How does a small protein grip a surface that mixes oily side chains with charged ones? Burying nonpolar groups pays, but stripping water from a charge costs energy unless a partner replaces it. Our target, a cysteine-rich CPCC domain-containing protein from Streptomyces, poses this problem at a largely helical site where alanine, valine, leucine and methionine lie among arginines and acidic residues.

Target sequence: MNKDPEYVCRICGFDFEDVATWECGFPQYVICICCGMESGLEDTDLEKVRNYRAEWVANGALWASPRHQPENWDVLAQMANISAGWR

The starting design is a 69-residue minibinder: QFNIFERFQEKSKELPDKQRSAIIELLSRFKSARSTGVEDTEVIKEIVYFILENLDIIESLLKIKKKNQ

All structures and binding outcomes here come from computation, and none from measurement. Every substitution is in the binder, and each variant is made from and compared with the working design, the best one so far.

## Variant 1: positions 41, 48 and 62

Problem: What would you expect T41->W, V48->Y and L62->W to do to binding?

Solution: They are predicted to weaken it, and the variant cannot be placed reliably on the target. All three lie in helix 3, where V48 rests against target R53 and V57, T41 grazes target E55, and L62 has no steady partner. Aromatic bulk may crowd the interface, but we cannot single out one ring.

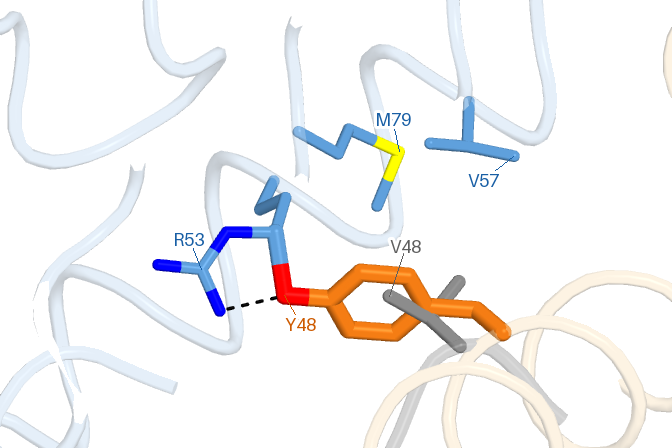
V48->Y beside target R53, V57 and M79, with the old side chain gray, the new one orange and the target's residues blue. Throughout, dashed lines are the polar contacts of just the one model drawn; the discussion ignores those that don't recur across predictions.

## Variant 2: positions 2, 45 and 52

Problem: How do F2->N, K45->V and L52->Q change binding?

Solution: They erode predicted binding and leave the pose uncertain. In the working design, loop residue F2 leans on target W73, K45 hydrogen-bonds to target N51, and L52 nestles against target R53, M79 and R87. Two greasy side chains turn polar and a hydrogen-bond donor disappears, so any of these could matter.

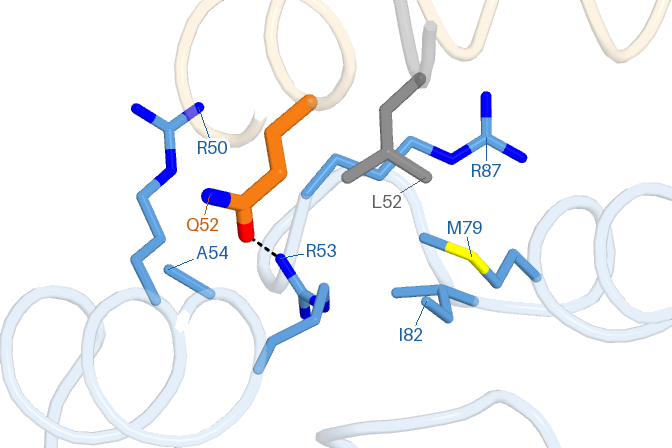
L52->Q among target R50, R53, A54, M79, I82 and R87.

## Variant 3: position 8

Problem: Is F8->I tolerated without loss of affinity?

Solution: Yes, and predicted affinity even improves greatly. Neither side chain at this helix 1 position steadily touches the target, and binder I4 and R7 actually lose packing against target M79 and L76, respectively. Contacts do not explain the gain; perhaps isoleucine suits the binder's own fold better. F8->I enters the working design.

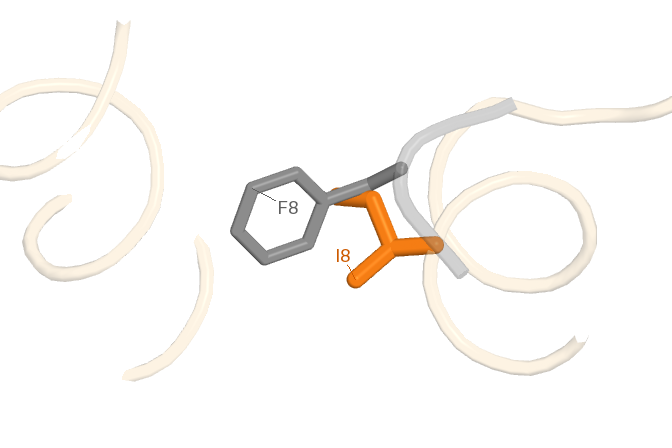
F8->I, with no target residue near enough to draw.

## Variant 4: positions 39 and 41

Problem: If we make E39->V and T41->P, do we lose affinity?

Solution: Yes, computed affinity falls sharply. Neither original residue has a steady partner, while V39 only brushes target A58 and P41 target A54. Removing a loop charge or putting rigid proline early in helix 3 might disturb the binder's local shape.

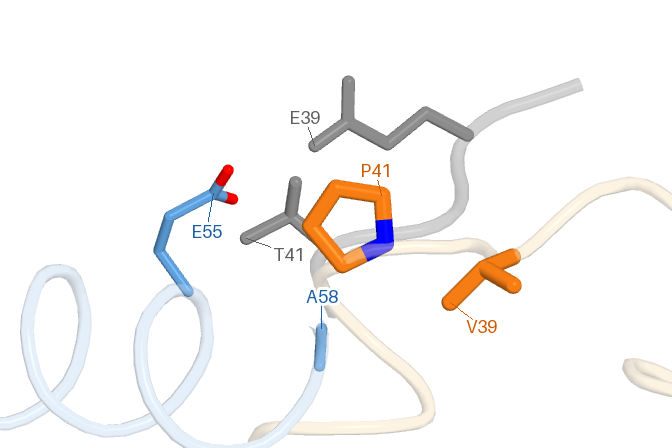
T41->P and E39->V near target E55 and A58.

## Variant 5: position 5

Problem: May I ask whether F5->Q is bad news for binding?

Solution: Yes, the prediction is very bad news, with no dependable pose. F5, in helix 1, lays its ring against target V57. Glutamine's polar amide is probably a poor replacement over that nonpolar side chain.

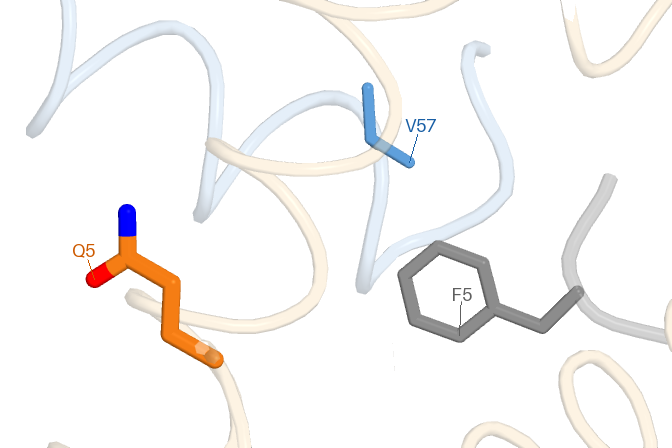
F5->Q near target V57, with the variant laid onto the earlier design's pose.

## Variant 6: positions 5 and 48

Problem: What would you expect from F5->Q together with V48->I?

Solution: Probably much weaker binding, and the model again settles on no clear arrangement. Both original residues touch target V57. Since F5->Q alone does comparable damage, we learn only that the extra carbon at position 48 does not rescue it.

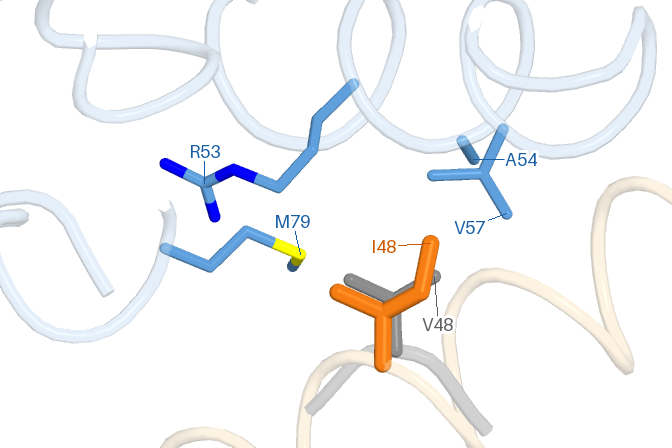
V48->I beside target R53, A54, V57 and M79.

## Variant 7: positions 39, 50 and 53

Problem: Briefly, how do E39->V, F50->V and E53->D change binding?

Solution: They severely erode modelled binding, and the docking becomes unreliable. None of the original residues steadily contacts the target. Valine and aspartate favor helices less than the residues they replace at 50 and 53, so helix 3 may suffer, although the loop substitution could also contribute.

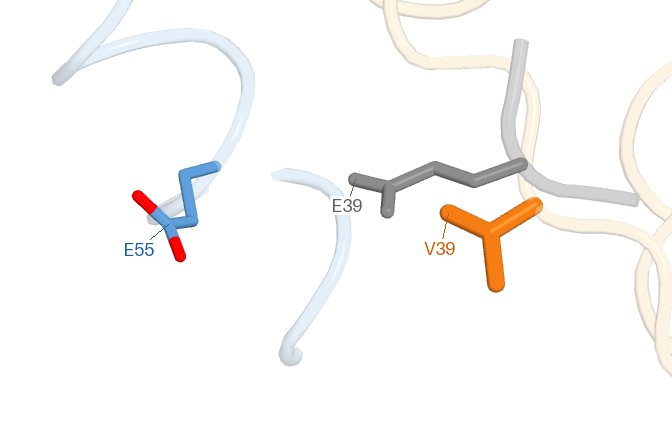
E39->V near target E55.

## Variant 8: positions 23 and 48

Problem: Are I23->Y and V48->I tolerated without loss of affinity?

Solution: Yes, and computed affinity rises. I48 keeps valine's contacts with target R53 and V57 and also reaches target A54, though binder I44 lets go of target A58. Position 23, in helix 2, has no steady target partner before or after. A snugger fit at 48 is plausible, but we cannot divide the credit. Both substitutions are carried forward.

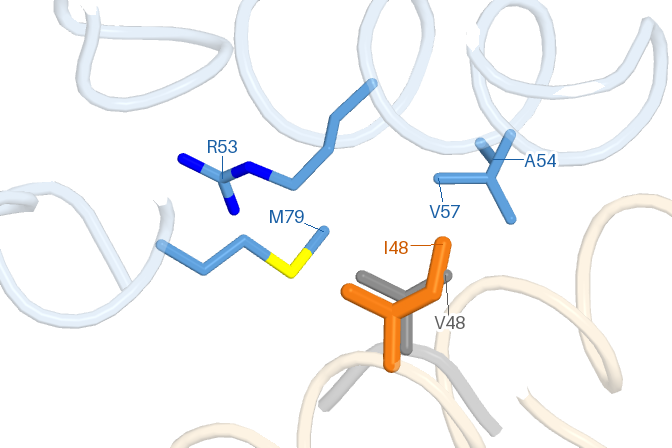
V48->I among target R53, A54, V57 and M79.

## Variant 9: positions 41, 45 and 53

Problem: If we make T41->P, K45->M and E53->D, do we lose affinity?

Solution: Yes, predicted affinity plunges. The binder shifts: P41 meets target A58, and M45 trades lysine's hydrogen bond to target N51 and packing on target R50 for contact with target R53 and V57. D53 has no steady partner. The binder's first two residues gain contacts, but F5 leaves target V57 and R7 loses its salt bridge to target D74. The new contacts apparently cannot replace the old.

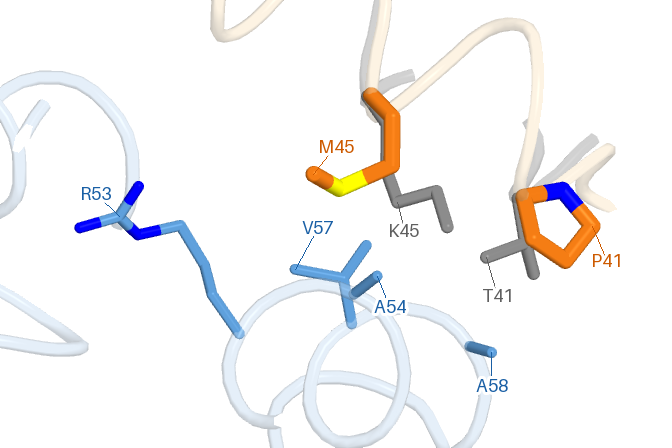
K45->M and T41->P near target R53, A54, V57 and A58, with the old binder laid onto the new pose.

## Variant 10: position 5

Problem: Is F5->Q bad news for the present working design?

Solution: Yes, modelled binding is far weaker. Q5 fails to hold target V57, and the losses spread: binder I4 releases target L76, and binder L55 releases target M79. Although binder I44 regains target A58, the ring seems to help seat the wider interface.

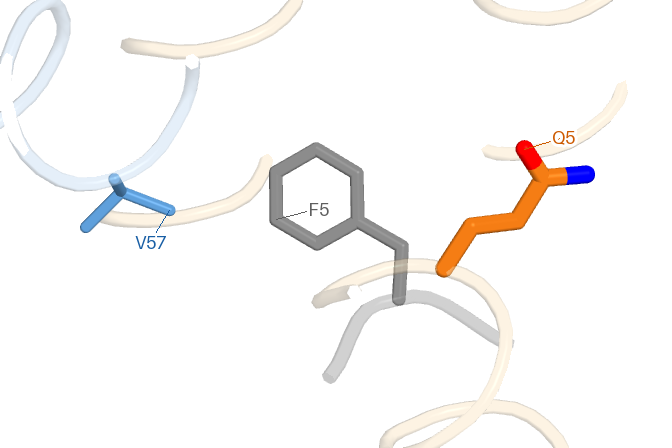
F5->Q beside target V57.

## Variant 11: positions 5, 40 and 44

Problem: What should F5->Q, D40->T and I44->A do to the strength of binding?

Solution: They are expected to weaken it greatly, and no trustworthy pose emerges. D40 has no steady partner, whereas I44 covers target A54 with carbons that alanine lacks. Yet F5->Q could account for the whole loss, so the other two remain unjudged.

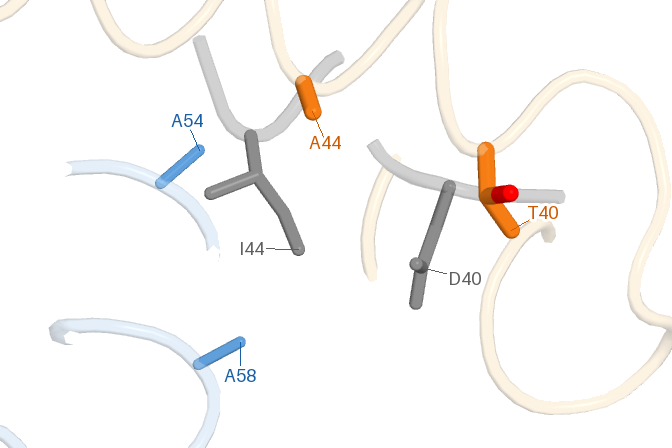
I44->A and D40->T near target A54 and A58, with the variant laid onto the earlier design's pose.

## Variant 12: position 40

Problem: How does D40->T alone change binding?

Solution: It leaves predicted binding about as it is. Neither residue at this early helix 3 position engages the target steadily, so the charge appears dispensable. The working design stays unchanged.

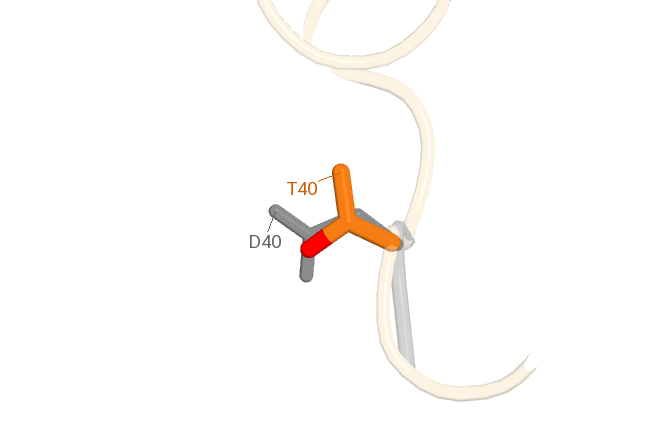
D40->T, with no target residue close enough to show.

## Variant 13: positions 40, 55 and 59

Problem: Are D40->T, L55->I and E59->L tolerated together?

Solution: Yes, and predicted affinity improves. In helix 3, I55 keeps target A80 while exchanging target M79 for L76. Where E59 only skims target L76, A77 and A80, L59 settles against that leucine. T40 still has no partner and is neutral alone, so better nonpolar cover of target L76 is the likely reason, with the shares of 55 and 59 unresolved. All three join the working design.

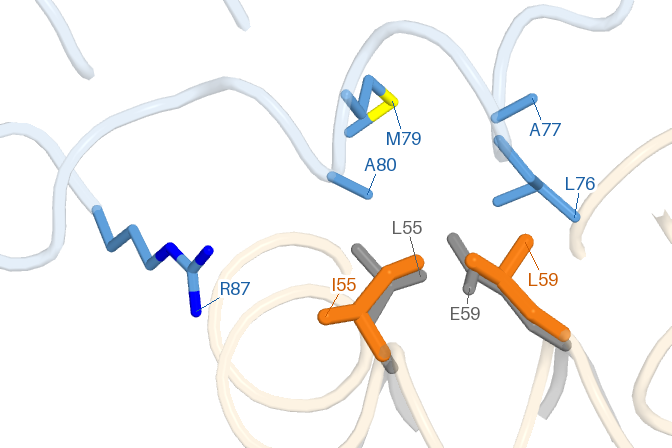
L55->I and E59->L among target L76, A77, M79, A80 and R87.

## Variant 14: positions 5, 28 and 39

Problem: If we make F5->Q, S28->D and E39->V, do we lose affinity?

Solution: Yes, computed affinity drops steeply. Position 5 again loses target V57, while position 28 in helix 2 and position 39 have no steady partners either way. Other contacts reshuffle, with binder F2 leaving target A58 and binder I44 reaching it. The missing ring is the leading suspect, though it is not isolated here.

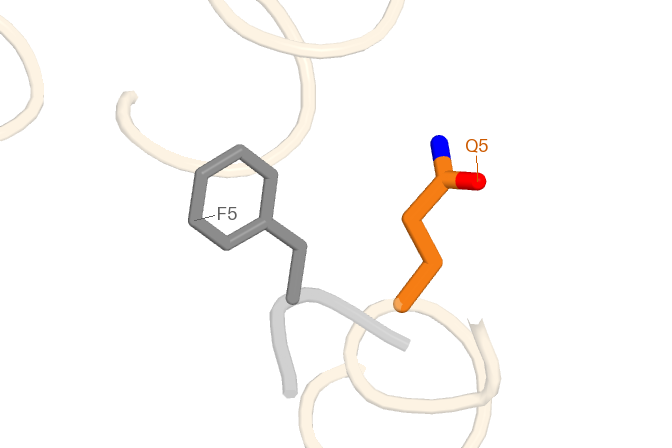
F5->Q, with the old binder laid onto the new pose and no target residue near enough to draw.

## Variant 15: position 45

Problem: May I ask whether K45->M is bad news for binding?

Solution: The prediction is neither good nor bad. K45 forms a salt bridge with target E47, hydrogen-bonds to target N51, and lies along target R50 and A54. Methionine gives up both polar bonds but packs against target R50 and N51. Perhaps those bonds barely repay the cost of shedding water. The working design keeps lysine.

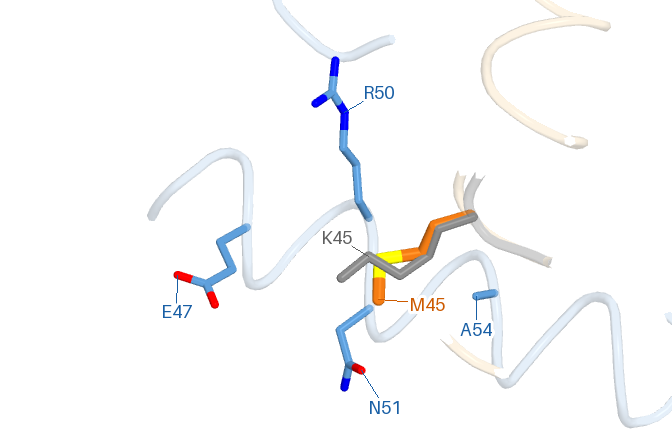
K45->M among target E47, R50, N51 and A54.

## Variant 16: position 39

Problem: What would you expect E39->V to do on its own?

Solution: It probably weakens binding. Neither side chain steadily touches the target, yet binder I4 loses target L76, and binder F2 replaces F5 against target V57. The effect seems indirect, perhaps passing through the loop before helix 3. E39 stays.

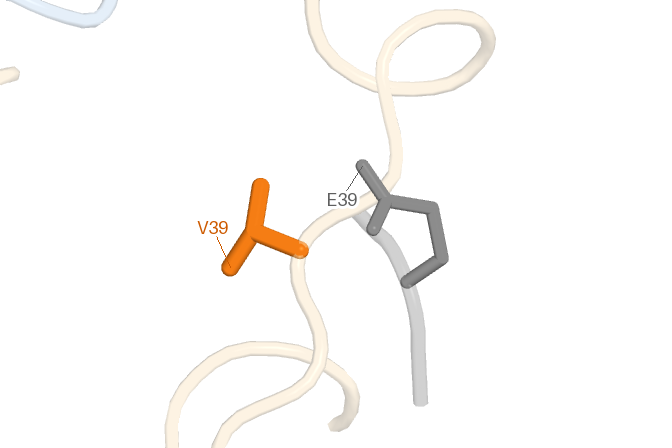
E39->V, with the old binder laid onto the new pose and no target residue close enough to show.

## What the target asks for

The best design is variant 13, carrying F8->I, I23->Y, D40->T, V48->I, L55->I and E59->L. It has a confidently modelled interface and is predicted to bind far better than the starting design.

Final sequence: QFNIFERIQEKSKELPDKQRSAYIELLSRFKSARSTGVETTEVIKEIIYFILENIDIILSLLKIKKKNQ

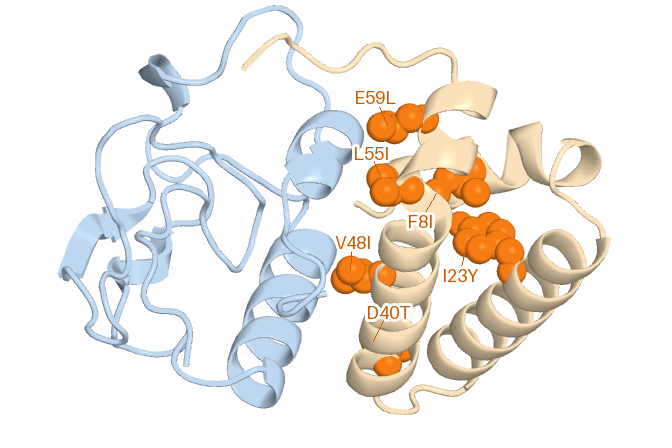
The whole final complex, with the target pale blue, the binder pale orange and side chains that differ from the start as orange spheres.

The predictions favor nonpolar cover of two target patches. Around target A54 and V57, the binder offers F5, I44 and I48, with the clearest evidence for the ring at 5. Around target L76, M79 and A80, it offers the aliphatic I4, L52, I55, L59 and I64. Binder Y49 lies against target R50 and R87, and binder R7 pairs with target D74, though neither is tested by substitution. Position 45 accepts lysine or methionine.

Away from the interface, the predictions favor isoleucine over phenylalanine at binder position 8 and glutamate over valine at 39. They argue against glutamine at 5 and, less directly because these come only in combinations, against proline at 41, tyrosine at 48, glutamine at 52 and aspartate at 53.